# An antibody interface on a thioredoxin-domain protein

The target is a thioredoxin domain-containing protein, or possibly one domain of it, from the *Closterium peracerosum-strigosum-littorale* complex. Its site combines a charged helix, carrying small nonpolar patches, with a neighbouring pair of strands and their connecting loop.

Target sequence: MPGVTNVTSKEQWAEILAGANDDGRTVIVNFTTQRCGASKMISPTFEGFSNKYTDLVFLQVDVDTVENVAEECSISATPTFQVFQGGVKVAELVGARKENLEAFIKRNN

Starting antibody Fv: VH: QVQLQESGPGLVKPSETLSLTCSISGVSDGFYYWSWIRQSPGKGLEWIGYILGDIRTNYNPSLKSRLTISVDTSKNQFSLKITSVTAADTAVYYCASNKIGSGSLFDYWGQGTPVTVSS VL: EIVLTQSPATLSVSPGGRASLSCRASQSVNKNMSWYQQKPGQAPRLVIYGESNRATDISPRFSGSRSGTDFNLTISRMQSGDFAVYFCQQEHKGLWTFGQGTKLEIK

All structures and outcomes here are predictions from a structural model, unverified by experiment. Numbering is sequential along each chain. Antibody residues are marked heavy or light, and unmarked residues belong to the target. Each mutant is built on the incumbent, the best design so far, and its swaps carry forward only if it outranks that design.

## CDR-H2 and the surrounding loops

The first mutant is heavy Arg56Leu. This CDR-H2 arginine rests against Ala18 and forms a salt bridge with Asp22. Basically, the swap pushes predicted binding far downward. No reliable complex emerges, probably because leucine cannot pair with the aspartate's charge.

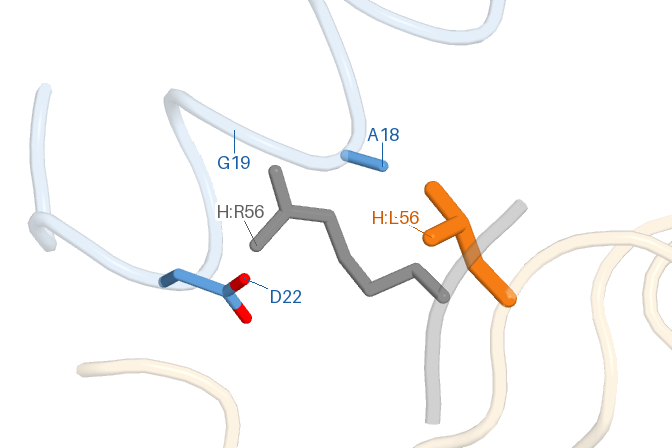
Heavy Arg56Leu near Ala18 and Asp22, with the old side chain gray, the new one orange and target residues blue. Throughout, dashed lines are the polar contacts of just the one model drawn; the text goes by what most predictions agree on, which may be fewer bonds.

Next come heavy Ile100Asn, heavy Ser102Asp and light Asn30Lys. The isoleucine covers Ala14, Leu17 and Ala18, the serine makes a backbone hydrogen bond with Lys89, and the asparagine meets Gln85. In silico, affinity declines relative to the incumbent. The antibody shifts, heavy Asn100 holds only Ala14, and the other new residues merely graze the target. Polar asparagine probably suits the nonpolar patch poorly, though all three swaps may contribute.

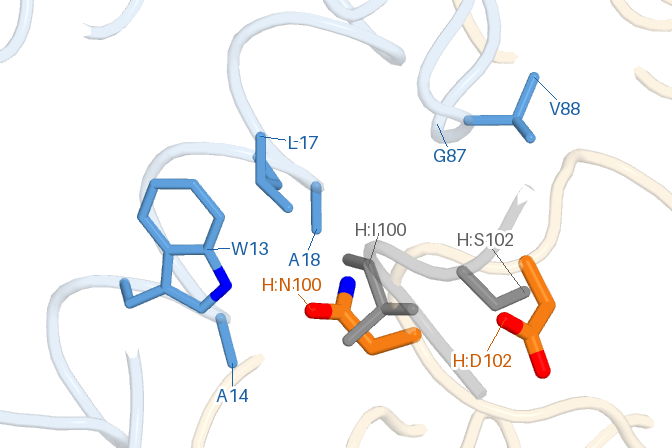
Heavy Ile100Asn and Ser102Asp near Ala14, Leu17, Ala18, Gly87 and Val88.

Heavy Tyr50Arg, heavy Leu105Tyr and light Lys93Arg replace a hydrogen bond donor to Asp22 and the residues lying against Val88 and Gly24, respectively. This mutant should bind far less avidly than the incumbent, according to the model. It has no dependable placement, so the cause remains open.

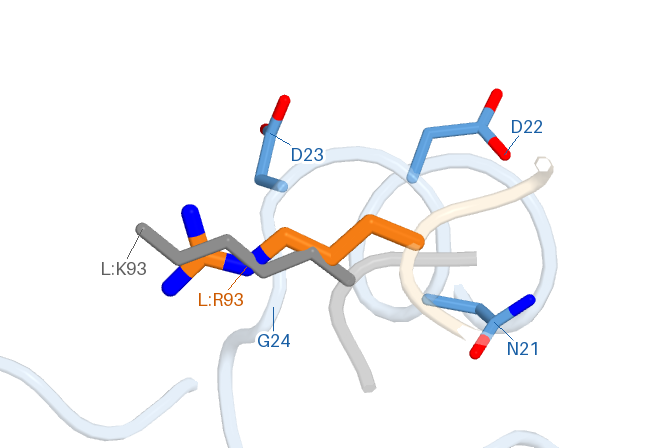
Light Lys93Arg near Asn21, Asp22, Asp23 and Gly24.

Heavy Arg56Phe revisits the partner of Asp22. It comes with heavy Gly103Thr, where glycine brushes Val88 and Lys89, and light Gly94Tyr, where the backbone bonds to Asn21. Consider this trio, which is predicted to worsen binding greatly. The complex is unresolved. Phenylalanine, like leucine, cannot make the salt bridge, and replacing the glycines may also strain the loops.

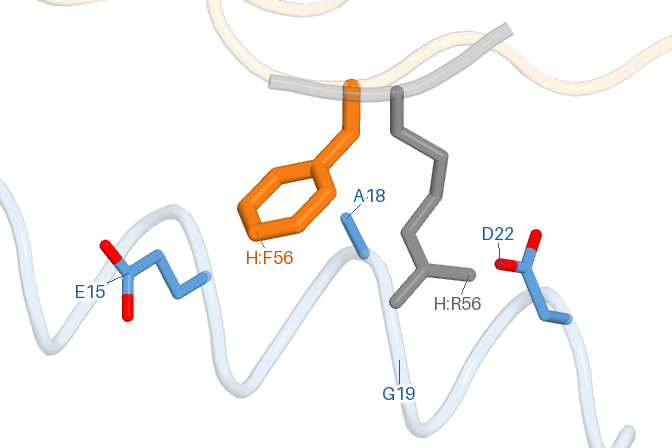
Heavy Arg56Phe near Glu15, Ala18 and Asp22.

## The helix face and its margins

Heavy Phe31Asn, heavy Ile100Arg and light Asn30Ser alter the residues covering Lys10, Glu11 and Ala14, the patch around Leu17, and Gln85, respectively. Basically, they drive computed binding steeply downward. No convincing arrangement remains, plausibly because both nonpolar contacts with the helix become polar at once.

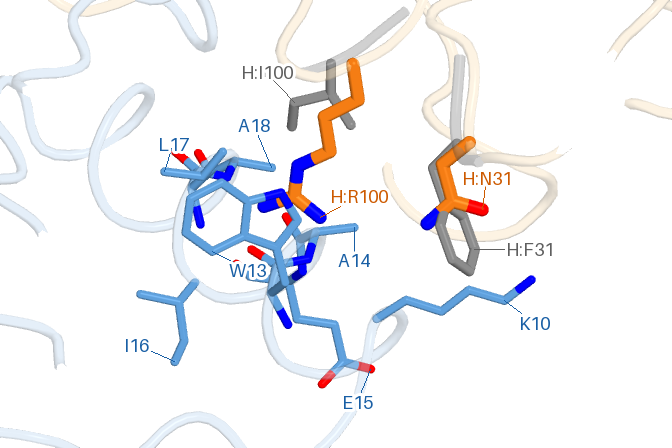
Heavy Ile100Arg and Phe31Asn, overlaid on the earlier pose, near Lys10, Ala14, Leu17 and Ala18.

Another mutant combines heavy Tyr33Arg, Tyr50His and Ser104Arg. Heavy Tyr33 skims Ala18 and Asn21, heavy Tyr50 bonds to Asp22, and heavy Ser104 grazes Val88. In silico, affinity falls far below the incumbent's. The model cannot place the antibody with confidence, and long charged side chains may be hard to accommodate here.

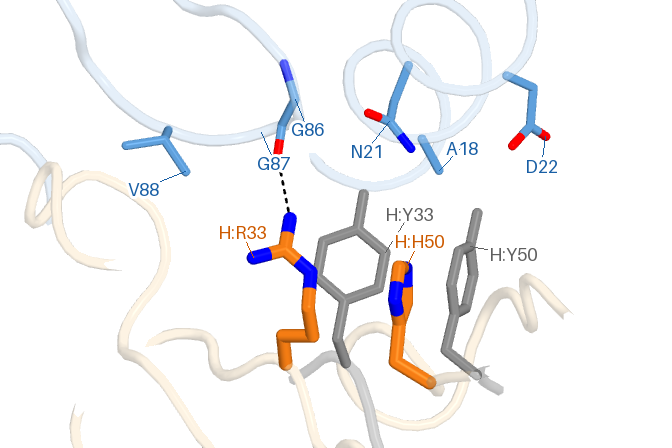
Heavy Tyr33Arg and Tyr50His near Ala18, Asn21, Asp22 and Gly87.

Heavy Asp29Glu lengthens the salt-bridge partner of Lys10. Alongside it, heavy Tyr50Gly removes the hydroxyl bonded to Asp22, and light Asn32Arg replaces a donor to the Gln85 backbone. The antibody with these swaps is expected to bind much less avidly. Again no trustworthy complex forms. Heavy Tyr50 is a recurring suspect, but it has not been changed alone.

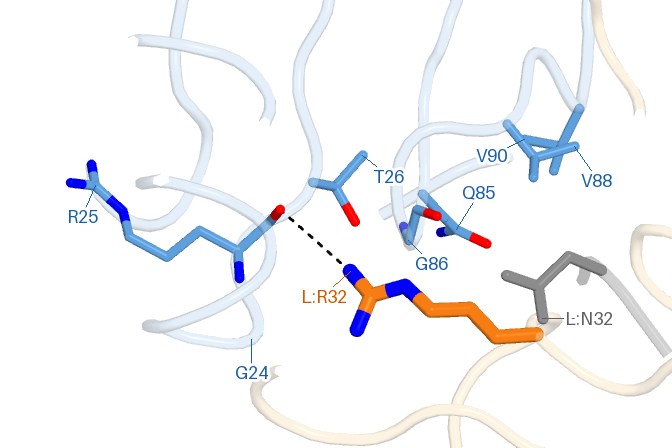
Light Asn32Arg near Gly24, Gln85, Gly86 and Val88.

## The light-chain side

In CDR-L1, light Lys31 lies against Gln85 and Val90 and hydrogen-bonds to Gln85, the Arg107 backbone and Asn108. Light Lys31Arg is joined by heavy Tyr33Asp and Ser104Pro, which replace glancing contacts with Ala18, Asn21 and Val88. Consider this combination, which tends to worsen modelled binding. The arginine and aspartate find no lasting partners, and the proline only skims Gly86 and Val88. Heavy Gly101 also loses its backbone bond to Gly87, suggesting a disturbed CDR-H3.

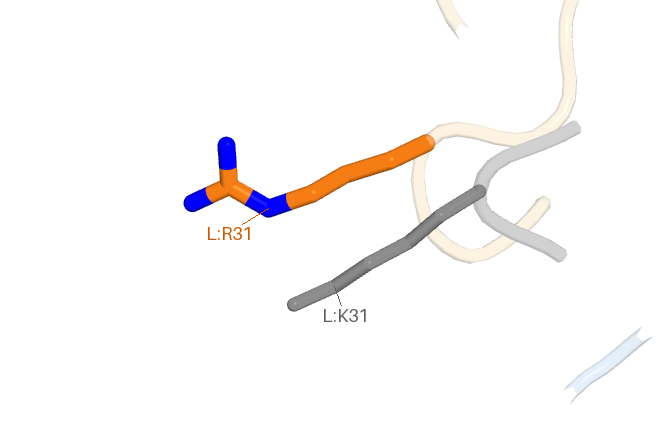
Light Lys31Arg, with the old antibody overlaid on the new pose and no target residue close enough to draw.

Light Lys31Arg appears again, now with light Glu91Phe and His92Phe in CDR-L3. The glutamate hydrogen-bonds to Asn21, while the histidine has no regular partner. Basically, these swaps push predicted binding upward, and the mutant becomes the incumbent. Light Phe91 covers Gln85, Gly86 and Val88, light Phe92 meets Gly24, and light Arg31 keeps the bond to Asn108. Heavy Tyr33 gains a bond to Asn21, while the Lys10 salt bridge lapses. Aromatic rings plausibly suit these exposed, glycine-containing loops, although no swap is isolated.

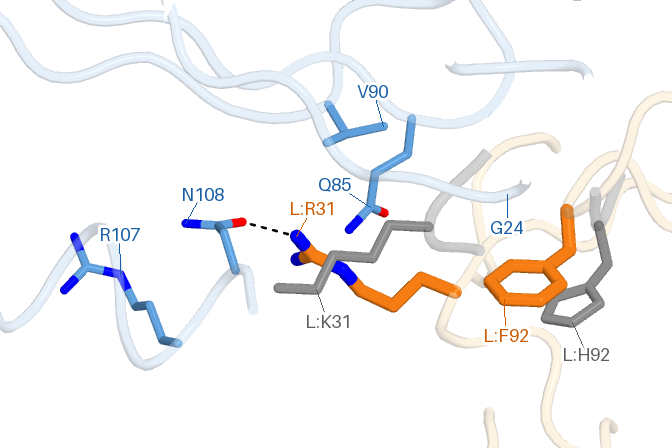
Light Lys31Arg and His92Phe near Gly24, Gln85, Val90, Arg107 and Asn108.

## Between the helix and the strands

Heavy Phe31Met, Tyr50Arg and Gly101Tyr change the ring over Ala14, the donor to Asp22, and a CDR-H3 glycine whose backbone bonds to Gly87. In silico, affinity drops sharply relative to the incumbent. With no credible complex to inspect, blame cannot be assigned, though this is another poor result without heavy Tyr50.

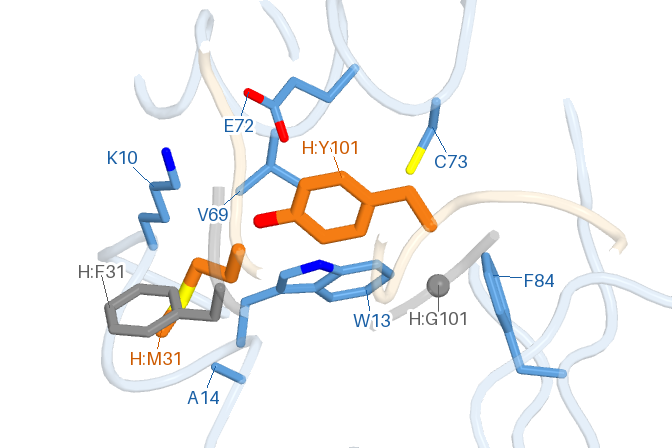
Heavy Gly101Tyr and Phe31Met near Lys10, Trp13, Ala14, Glu72 and Phe84.

Heavy Arg56Lys, Ile100Phe and Gly101Ala affect the Asp22 salt bridge, the Leu17 patch and the Gly87 bond. The resulting antibody should bind less avidly, by prediction. Lysine preserves the salt bridge, phenylalanine trades Ala18 for Trp13, and alanine meets Phe84 but loses the backbone bond. Heavy Tyr33 also releases Asn21. Keeping charge and nonpolar character appears insufficient, perhaps because shape matters too.

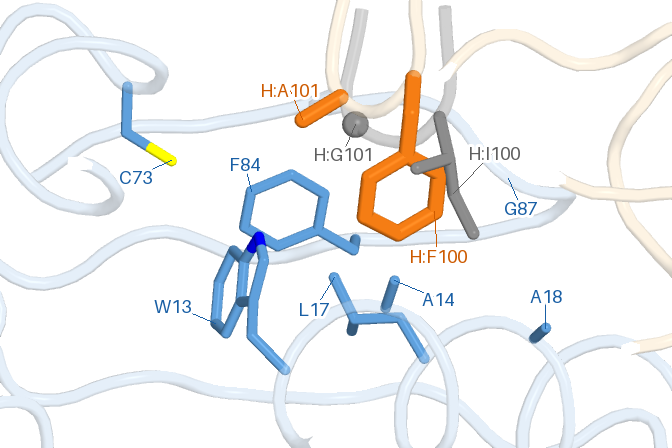
Heavy Ile100Phe and Gly101Ala near Trp13, Leu17, Ala18, Phe84 and Gly87.

Heavy Gly101Leu changes only the glycine bonded to Gly87. Consider this swap, which tends to leave computed binding about where it was, so the incumbent stays. Leucine reaches Trp13 and Glu72, perhaps compensating for the lost backbone bond. Evidently this position can accept a side chain in the model.

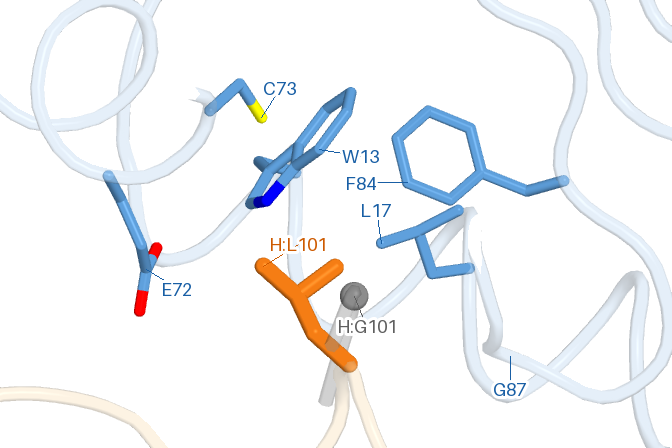
Heavy Gly101Leu near Trp13, Glu72, Phe84 and Gly87.

Heavy Tyr33Ser, heavy Ile55Val and light Arg31Gly shorten the residues touching Asn21, Glu15 and Asn108, respectively. Basically, they send predicted binding far downward. None of the replacements keeps a persistent contact, and the antibody shifts. The smaller residues probably cannot span the gaps.

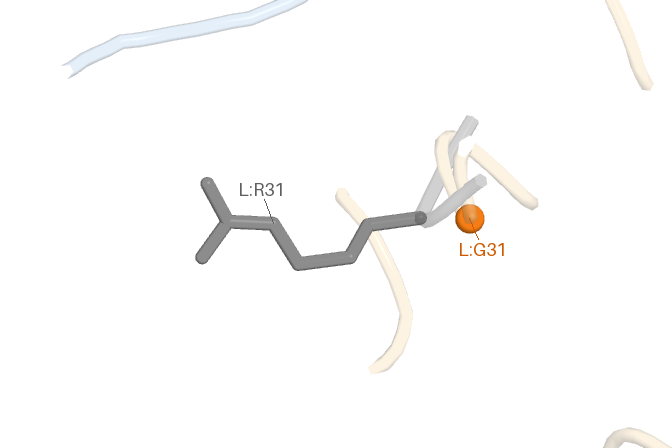
Light Arg31Gly, with the old antibody overlaid on the new pose and no target residue close enough to draw.

## CDR-H3 and its supports

Heavy Phe106Glu and light Trp96Tyr alter residues with no sustained target contact, while light Asn32Gly removes a side chain lying against Gln85. In silico, affinity improves over the incumbent, and all three swaps carry forward. The glycine only brushes the strands, and the other two still lack steady partners. Elsewhere, heavy Asp29 regains Lys10, heavy Gly101 bonds to Trp13 instead of Gly87, and heavy Tyr50 lets go of Asp22. The benefit may come indirectly, from resettled loops.

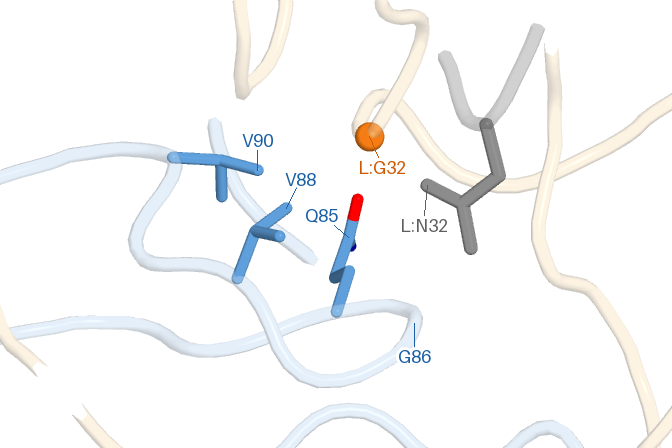
Light Asn32Gly near Gln85, Gly86, Val88 and Val90.

Heavy Tyr33Arg, Gly101Thr and Gly103Ser replace the partner of Asn21, the glycine now bonded to Trp13, and a glycine whose backbone engages Glu72 and Lys89. This mutant is expected to bind far less avidly than the incumbent. Threonine contacts Trp13, Leu17 and Gly87, but arginine only grazes Asn21 and serine only grazes Lys89. The antibody shifts and loses the Lys10 salt bridge. These losses probably outweigh the threonine's gains.

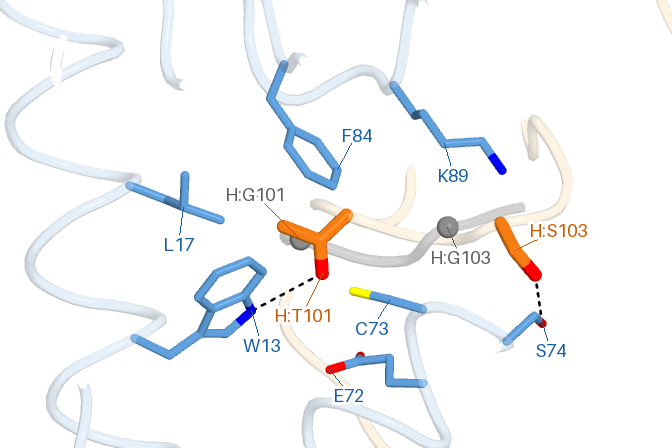
Heavy Gly101Thr and Gly103Ser near Trp13, Leu17, Glu72 and Lys89.

Heavy Ser104Gly trims a serine that now has no steady partner. Consider this swap, which leaves modelled binding roughly unchanged and is not retained. Glycine makes no lasting contact either. Heavy Ser102 releases Glu72 and heavy Leu105 releases Val88, while light Phe92 regains Gly24, so the small changes may offset each other.

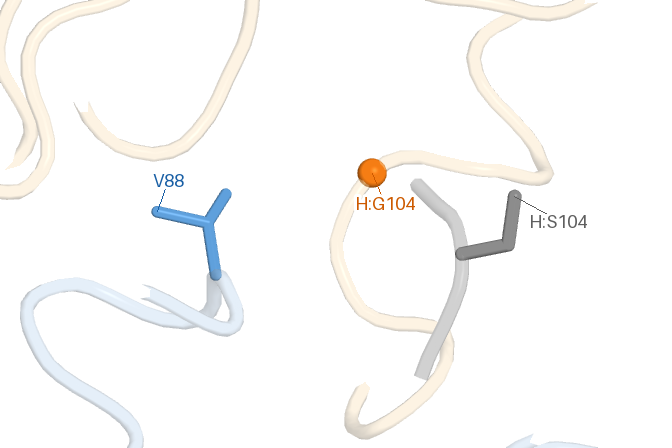
Heavy Ser104Gly near Val88, with the old antibody overlaid on the new pose.

Heavy Asn98Arg changes a residue near the base of CDR-H3 that has no regular target contact. Basically, it moves predicted binding upward, giving a new incumbent. The arginine does not engage the target either. Heavy Ile100 and Gly101 gain contacts with Gly87, while heavy Tyr33 and light Gly94 lose their bonds to Asn21. The contacts do not clearly explain the gain, though the arginine may help position the loop.

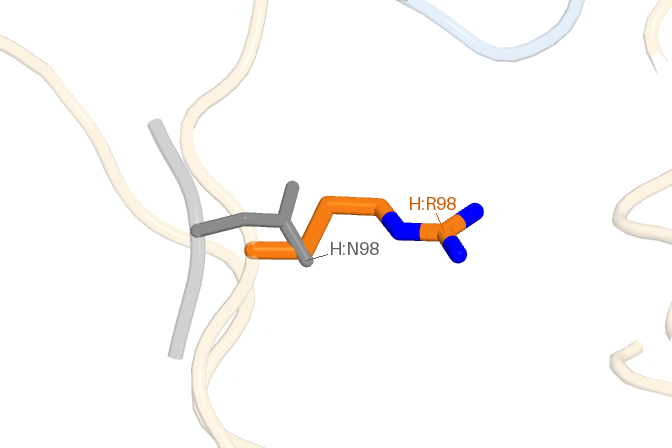
Heavy Asn98Arg, with no target residue close enough to draw.

## The assembled interface

The best design overall carries heavy Asn98Arg and Phe106Glu with light Lys31Arg, Asn32Gly, Glu91Phe, His92Phe and Trp96Tyr. It is predicted to bind far better than the starting antibody, with a confidently modelled interface.

Final sequence: VH: QVQLQESGPGLVKPSETLSLTCSISGVSDGFYYWSWIRQSPGKGLEWIGYILGDIRTNYNPSLKSRLTISVDTSKNQFSLKITSVTAADTAVYYCASRKIGSGSLEDYWGQGTPVTVSS VL: EIVLTQSPATLSVSPGGRASLSCRASQSVNRGMSWYQQKPGQAPRLVIYGESNRATDISPRFSGSRSGTDFNLTISRMQSGDFAVYFCQQFFKGLYTFGQGTKLEIK

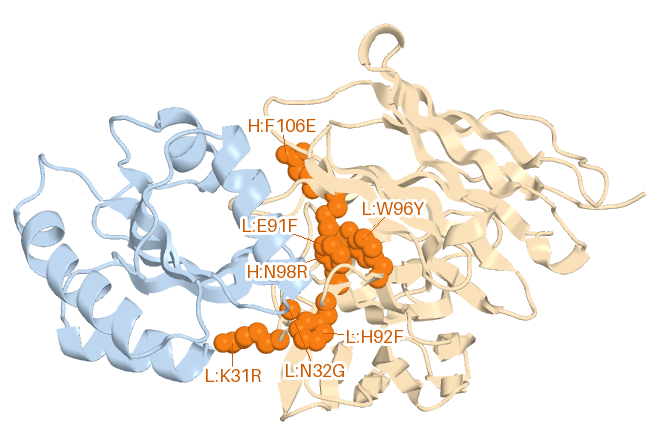
The whole final complex, with the target pale blue, the antibody pale orange and side chains that differ from the start as orange spheres.

## What this target wants

Along the helix, the predictions favor nonpolar cover flanked by complementary charges. Heavy Phe31 and Ile100 cover the surface around Ala14, Leu17 and Ala18, and heavy Ile55 meets Glu15. Acidic heavy Asp29 pairs with Lys10, while basic heavy Arg56 pairs with Asp22, the contact best supported by a single swap.

Between helix and strands, they favor a CDR-H3 with its backbone available. Heavy Gly101 bonds to Trp13 and Gly87, although leucine is tolerated there in an earlier incumbent. Heavy Gly103 bonds to Glu72 and Lys89, and heavy Lys99 adds a salt bridge to Glu72. Supporting positions such as heavy 98 can matter without touching the target.

On the light side, they favor aromatic residues at 91 and 92 against Asn21, Gly86 and Gly24, and a long hydrogen bond donor at 31 that reaches Asn108.

The predictions argue most directly against a nonpolar residue at heavy 56. On evidence from combined swaps only, they also discourage polar residues at heavy 31 and 100, replacing heavy Tyr33 or Tyr50, and shortening several contact side chains together.